# Side-chain requirements of a minibinder against a PhiE125 gp8 family phage protein

The site on the PhiE125 gp8 family phage protein from Kiloniella posed a mixed chemical problem: a binder had to cover aromatic and aliphatic side chains on loops while accommodating polar and charged groups nearby.

Target sequence: MSLTITTPAADKPVSLAEAKRQLSMEDTADADALITSHIAAATAHAETILGRALVTRTYTATLDCWLDCIWLQMPPLGVVNSVKYDDVDGVEQTLAASVYEVGERFGQAFVKLAPNQSWPDLDSTKSLDRIRIEYTAGYGDSSKVPDDIKHAILLLITYYFDEVDSSILTTAENMLSPYRVWELA

Starting binder, 69 residues: QDEEALFEKMMQRIREFVNEYKNEDDSIDDKREAFFFLANKFEQFYKRKGLPIDEDLYRAFKEFIKRLL

Predicted starting complex, target first:
Amino acid sequence: MSLTITTPAADKPVSLAEAKRQLSMEDTADADALITSHIAAATAHAETILGRALVTRTYTATLDCWLDCIWLQMPPLGVVNSVKYDDVDGVEQTLAASVYEVGERFGQAFVKLAPNQSWPDLDSTKSLDRIRIEYTAGYGDSSKVPDDIKHAILLLITYYFDEVDSSILTTAENMLSPYRVWELA
Amino acid sequence: QDEEALFEKMMQRIREFVNEYKNEDDSIDDKREAFFFLANKFEQFYKRKGLPIDEDLYRAFKEFIKRLL
Repeated sequence: MSLTITTPAADKPVSLAEAKRQLSMEDTADADALITSHIAAATAHAETILGRALVTRTYTATLDCWLDCIWLQMPPLGVVNSVKYDDVDGVEQTLAASVYEVGERFGQAFVKLAPNQSWPDLDSTKSLDRIRIEYTAGYGDSSKVPDDIKHAILLLITYYFDEVDSSILTTAENMLSPYRVWELA
Repeated sequence: QDEEALFEKMMQRIREFVNEYKNEDDSIDDKREAFFFLANKFEQFYKRKGLPIDEDLYRAFKEFIKRLL
């Protein structure tokens, strides 16, 4: 399963103004470009640690074959927009929503085969990239991102900006820890 | 990568999940859902990597989860 961003998040979890308050830089624009760069880096850092989408974006998950239960990455799930596949003639089809169900367990979402349904046959002339699931993931806009996660991002920005000792990095990562998505490996 | 080391890491991750789960709630419905979650994550991981799952491997994995739950 590969994962690509189809539509990027509209914004970052923390604003330039919020980062400037954290850094005591409200009275100048001299470092705005640098601080904006640190917001992006800190956001990516947090998302990598968590395995979560923060501000909502659209992903496409690409699979080689059907599974009875398909776990989606980067919770929390918003909606599943479509399930598409390459049929036996190599033509892309959109799977009817009645064929599958969307559910959630232990904070992670899945697409599973609905009762009394079957997965359609796939293009047998290839073995890779025959299925595409497009879905939205994230908490919503920046106001919906948990405050603990925002505070950890602000600490990461401080770490990058001031190059202080690693204790602030450890503190930020400990604040993120309760939100980490469990993965098997 | 060493597949044996990877398998042991997976078993350790499952133990950690089950230990955290047991400290919170132990209802019969919660055990069924934990089993469902872990079994499907195992299947998806192997299929995503293109690794085979024979019946003996799958049965041993399921019994391991059942004993922990």

All structures and outcomes were obtained by computation rather than experiment. In the starting model, binder helix 1 lay against the target's Phe106, Trp182 and Leu184, while helix 2 shared that surface and extended to the target's Trp71 and Arg105. A script chose the mutations, and each candidate was built on and compared with the reference, the best design up to that point.

## The surface around target Trp182 and Leu184

With histidine in place of Met10, tyrosine in place of Leu38 and lysine in place of Arg48, the binder was predicted to bind far worse. The original residues had touched the target's Leu184, Trp182 and Met1, respectively. No reliable pose emerged, and the loss could not be assigned to one mutation.

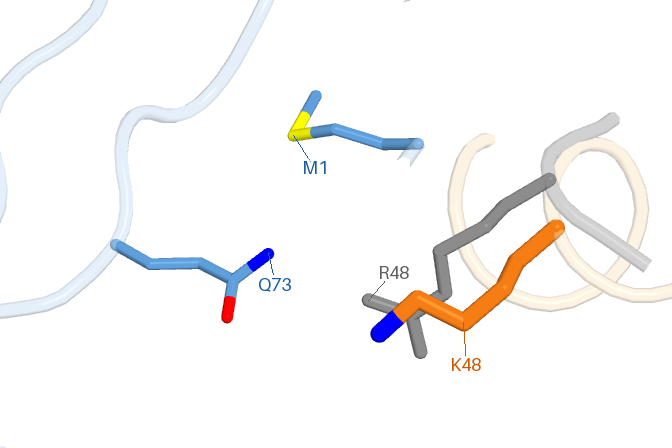
Lysine (orange) in place of Arg48 (gray), overlaid on the reference pose near target Met1 and Gln73 (blue). Dashes in these pictures mark polar contacts in a single prediction; the text counts only contacts that most of the models share.

With tyrosine in place of Phe42, predicted binding weakened sharply. This helix 2 phenylalanine had rested on the target's Leu184. The candidate could not be placed with confidence, but the only addition was a hydroxyl, suggesting that the position lacked room or a polar partner for it.

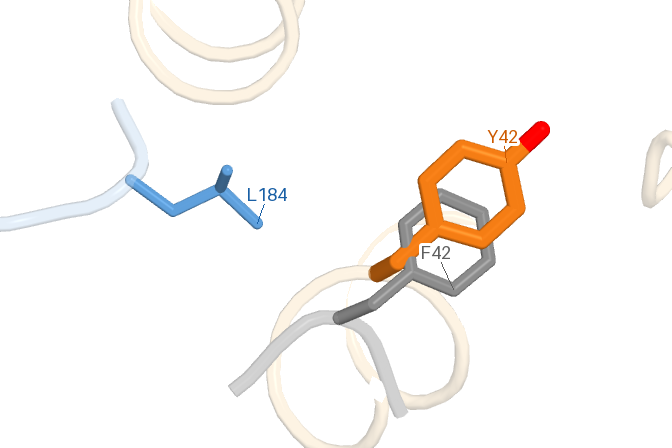
Tyrosine in place of Phe42, overlaid on the reference pose beside target Leu184.

The binder with histidine in place of Leu38 was a far weaker predicted hit than the reference. Leucine on helix 2 had packed against the target's Trp182. The new pose was uncertain; a polar imidazole was probably a poor substitute for hydrocarbon against that indole.

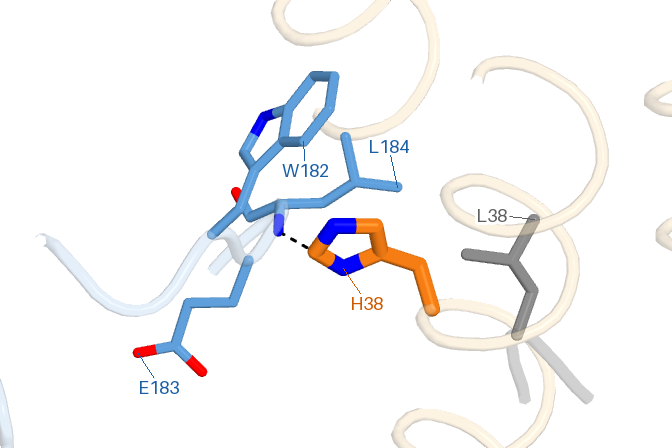
Histidine in place of Leu38, with target Trp182, Glu183 and Leu184.

## The aromatic patch at target Phe106 and its flanks

Carrying lysine in place of Arg13, histidine in place of Phe17 and tyrosine in place of Phe37, the binder was expected to bind much worse. Arg13 had hydrogen-bonded to the target's Trp182 and Glu183, and both phenylalanines had contacted the target's Phe106 and Trp182. Without a dependable pose, this candidate alone did not reveal which change mattered.

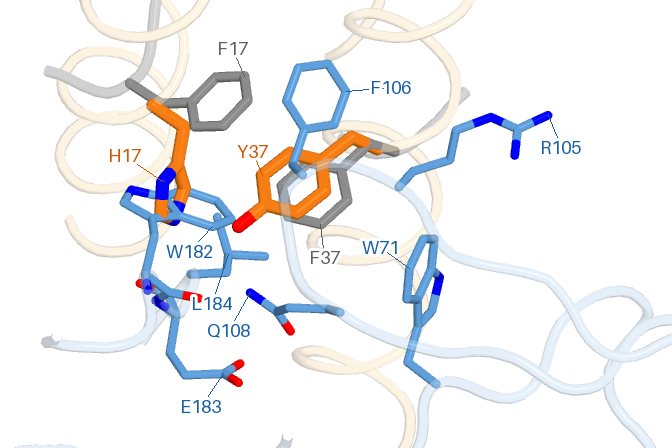
Tyrosine in place of Phe37 and histidine in place of Phe17, overlaid on the reference pose near target Trp71, Phe106 and Trp182.

With tryptophan in place of Met10, valine in place of Tyr21 and tryptophan in place of Lys47, modelled binding fell steeply. The replaced residues had met the target's Leu184, Phe106 and Leu67, respectively. Crowding by the indoles or the shorter reach of valine could have contributed, but no trustworthy pose was available to distinguish them.

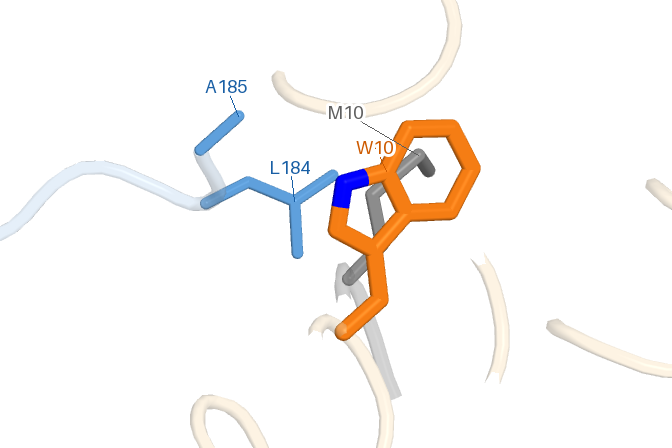
Tryptophan in place of Met10, with target Leu184 and Ala185.

The candidate with methionine in place of Phe17 was a much weaker computed hit. The helix 1 ring had bridged the target's Phe106 and Trp182. Methionine left the pose unresolved, suggesting that hydrophobicity alone was insufficient and that a flat, rigid ring better suited these aromatic neighbours.

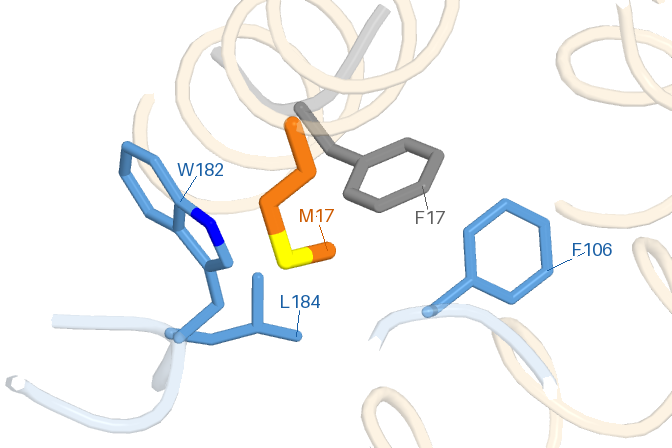
Methionine in place of Phe17, with target Phe106, Trp182 and Leu184.

With glutamine in place of Leu6, leucine in place of Phe42 and phenylalanine in place of Gln44, the binder was predicted to bind far less well. Leu6 had only grazed the target's Ala185, whereas Phe42 had covered its Leu184 and Gln44 had hydrogen-bonded to its Trp71 backbone. Phenylalanine could not supply that side-chain bond, although the uncertain pose left the cause open.

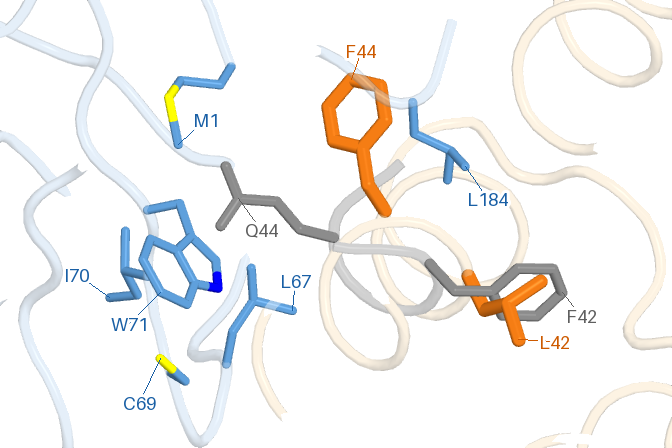
Phenylalanine in place of Gln44 and leucine in place of Phe42, overlaid on the reference pose near target Leu67, Trp71 and Leu184.

## Helix 2 against target Trp71 and Gln108

With glutamine in place of Glu33, tyrosine in place of Phe36 and leucine in place of Phe37, predicted binding weakened. In a shifted pose, Gln33 touched the target's Phe110 and lacked the former salt bridge to its Arg105. Tyr36 gained a hydrogen bond to the target's Asp68, while Leu37 no longer reached its Trp182. The new contacts apparently did not offset the losses.

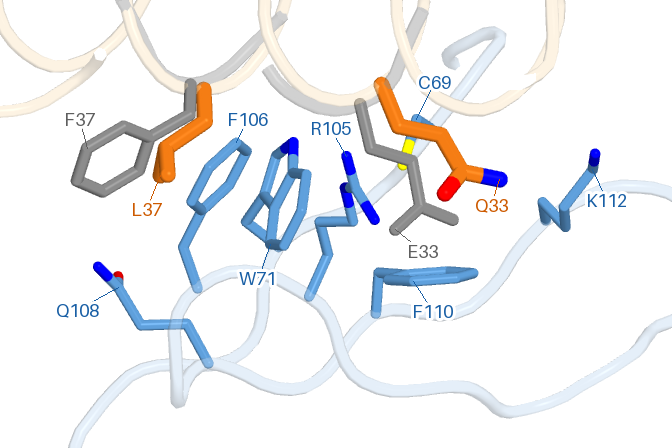
Leucine in place of Phe37 and glutamine in place of Glu33, with the old binder overlaid on the new pose near target Trp71, Arg105 and Phe110.

The binder with tyrosine in place of Phe37 alone was a stronger predicted hit and became the reference. The ring retained contact with the target's Trp71, Phe106, Gln108 and Trp182 and added a hydrogen bond to that glutamine. The pose shifted, giving binder Asp30 a salt bridge to the target's Arg105 but costing binder Arg13 its backbone bond to Trp182. Tyrosine plausibly suited an aromatic patch bordered by an amide, implying that its earlier poor showing involved the accompanying mutations.

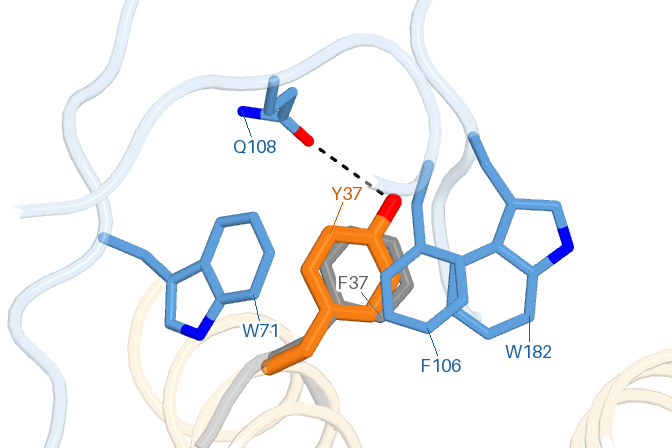
Tyrosine in place of Phe37, with the old binder overlaid on the new pose near target Trp71, Phe106, Gln108 and Trp182.

With asparagine in place of Phe36, the binder was expected to bind about equally well, and the mutation was not kept. Phe36 had come to lie on the target's Asp68 and Cys69, and asparagine retained only the latter. Binder Glu33 also lost a salt bridge to the target's Lys112. A large ring seemed dispensable at position 36.

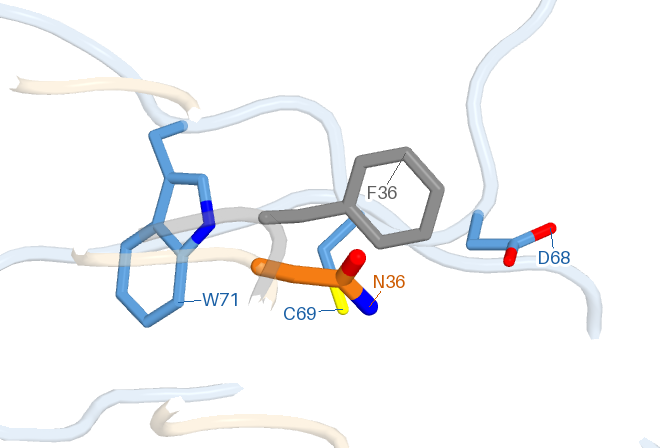
Asparagine in place of Phe36, with target Asp68, Cys69 and Trp71.

## From target Arg105 to Gln73 and the C-terminus

With phenylalanine in place of Leu6, isoleucine in place of Ala34, arginine in place of Lys41 and isoleucine in place of Phe45, computed binding weakened greatly. Phe6 and Ile45 contacted the target's Ala185, and Ile34 its Phe106. Arg41 preserved a hydrogen bond to the target's Gln108 but lost lysine's bond to the Trp182 backbone, its packing there and its salt bridge to Glu183. Binder Asp30 also lost its salt bridge. These polar losses may have mattered, though no mutation was isolated.

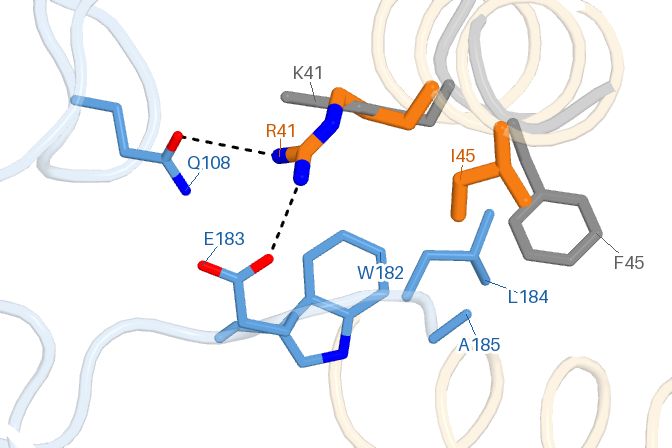
Arginine in place of Lys41 and isoleucine in place of Phe45, with the old binder overlaid on the new pose near target Gln108, Trp182, Glu183 and Ala185.

The candidate with glutamate in place of Asp30, phenylalanine in place of Asn40 and lysine in place of Arg48 was a stronger modelled hit, and all three were carried forward. Asn40 had touched the target's Trp71; Phe40 also reached its Gln73, as did the packing of binder Gln44. Glu30 kept only a backbone hydrogen bond to the target's Arg105, and positions 41 and 48 lost salt bridges to its Glu183. Broader packing by the ring was a plausible but unproven source of the gain.

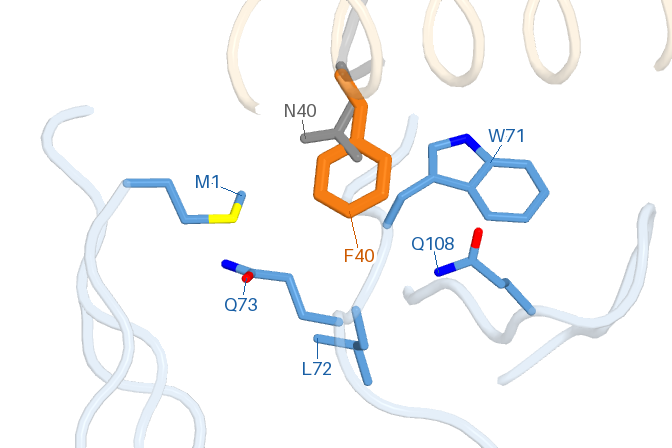
Phenylalanine in place of Asn40, with target Trp71, Gln73 and Gln108.

With valine in place of Met10, asparagine in place of Asp29, glutamine in place of Phe45 and glutamate in place of Lys48, the binder was predicted to bind much worse. Met10 and Phe45 had covered the target's Leu184 and Ala185, whereas the other two had made little contact. Reduced nonpolar cover was a reasonable suspect, but there was no credible pose to check.

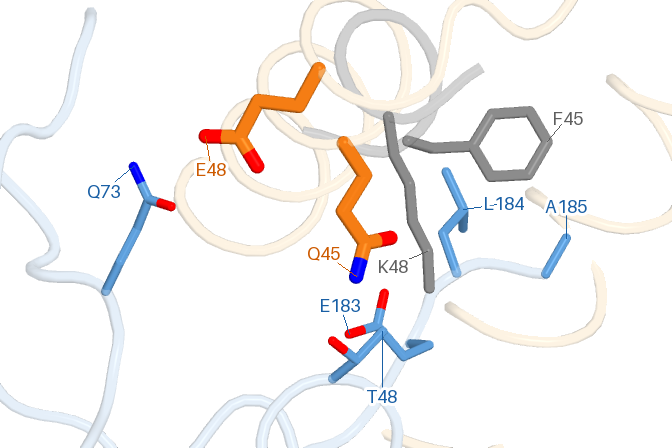
Glutamine in place of Phe45 and glutamate in place of Lys48, overlaid on the reference pose near target Glu183, Leu184 and Ala185.

## The loops bearing target Trp71 and Trp182

With alanine in place of Ile14, isoleucine in place of Glu33, serine in place of Phe36 and leucine in place of Gln44, predicted binding improved, and this candidate became the reference. Ile33 gave up salt bridges to the target's Arg105 and Lys112 and packed against its Trp71, Arg105 and Phe110, while binder Glu30 took over pairing with that arginine. Ser36 hydrogen-bonded to the target's Trp71. Leu44 still touched the target's Gln73, without the former hydrogen bond, and Ala14 scarcely reached its Leu184. A better fit around the target's Trp71 may have explained the collective gain.

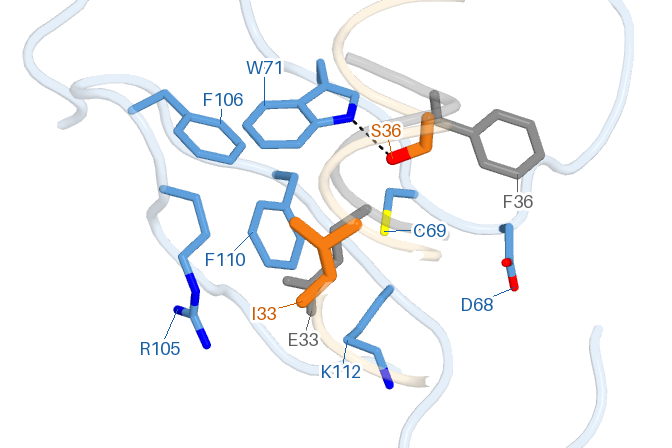
Isoleucine in place of Glu33 and serine in place of Phe36, with target Cys69, Trp71, Arg105 and Phe110.

The binder with lysine in place of Arg13 was a comparable predicted hit and was not adopted. Both helix 1 residues lay against the target's Trp182 and Leu184 and hydrogen-bonded to its Glu183 backbone, so either long cation appeared adequate. This pointed to His17 as the likeliest liability in the earlier candidate containing Lys13 and Tyr37, although the backgrounds differed.

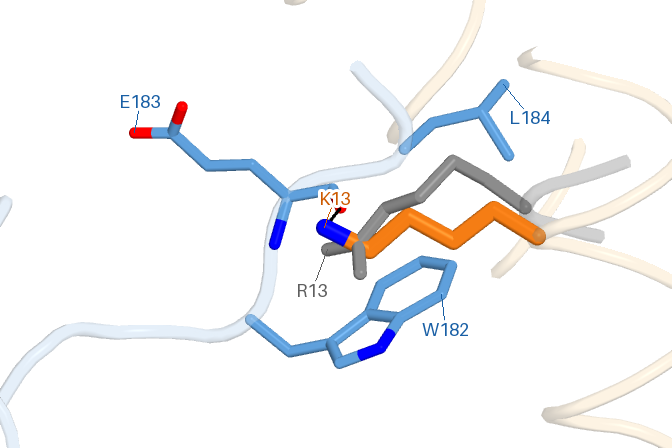
Lysine in place of Arg13, with target Trp182, Glu183 and Leu184.

With alanine in place of Met10, asparagine in place of Ser36, phenylalanine in place of Tyr37 and histidine in place of Phe40, the binder was expected to bind worse. Ala10 lost the target's Ala185, and Phe37 lost both packing and hydrogen bonding to its Gln108. Asn36 preserved serine's contacts, and His40 hydrogen-bonded to the target's Gln73, which binder Leu44 no longer touched. The decline agreed with the earlier benefit of the Tyr37 hydroxyl, without isolating it.

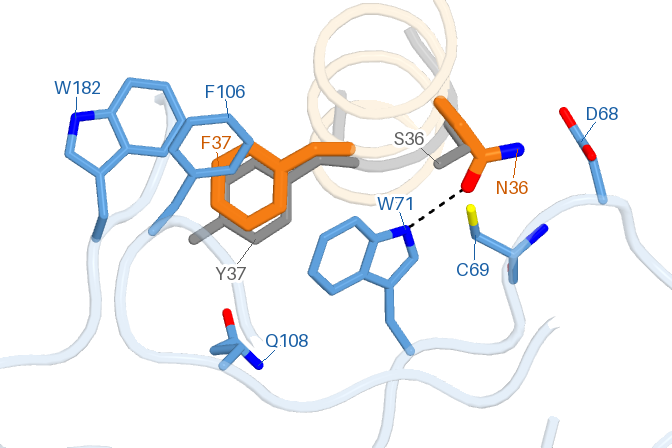
Phenylalanine in place of Tyr37 and asparagine in place of Ser36, with target Cys69, Trp71, Phe106 and Gln108.

## The whole interface

The best design combined Ala14, Glu30, Ile33, Ser36, Tyr37, Phe40, Leu44 and Lys48. It had a confidently modelled interface and was predicted to bind far better than the starting binder.

Final sequence: QDEEALFEKMMQRAREFVNEYKNEDDSIDEKRIAFSYLAFKFELFYKKKGLPIDEDLYRAFKEFIKRLL

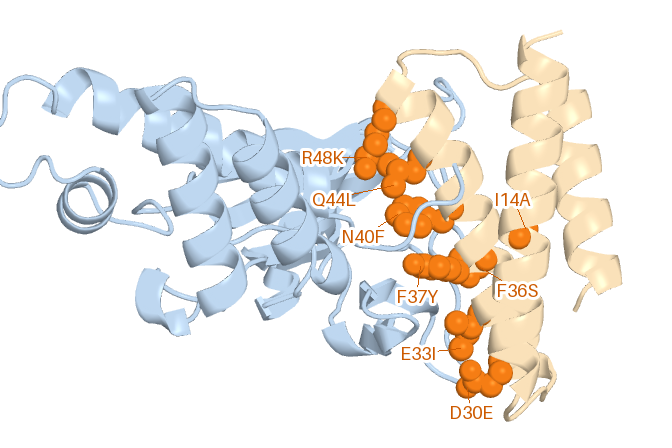
The final complex, with the target pale blue, the binder pale orange and side chains differing from the start as orange spheres.

The predictions favored nonpolar cover over the target's Phe106, Trp182, Leu184 and Ala185, supplied by binder Met10, Phe17, Leu38, Phe42 and Phe45. At binder position 37 they favored tyrosine, which combined aromatic packing with a hydrogen bond to the target's Gln108 and was the only gain traced to a single mutation.

Around the target's Trp71 and Gln73, the favored combinations placed hydrophobic residues at binder positions 33, 40 and 44 and a small polar residue at 36. They also retained an acid at 30 facing the target's Arg105, lysine at 41 bonding to its Gln108 and Trp182 backbone, and a long cation at 13.

The clearest changes to avoid were methionine at 17, histidine at 38 and tyrosine at 42, each of which alone greatly weakened predicted binding. An added hydroxyl was thus favored where it met a target amide and disfavored where the ring faced a target leucine.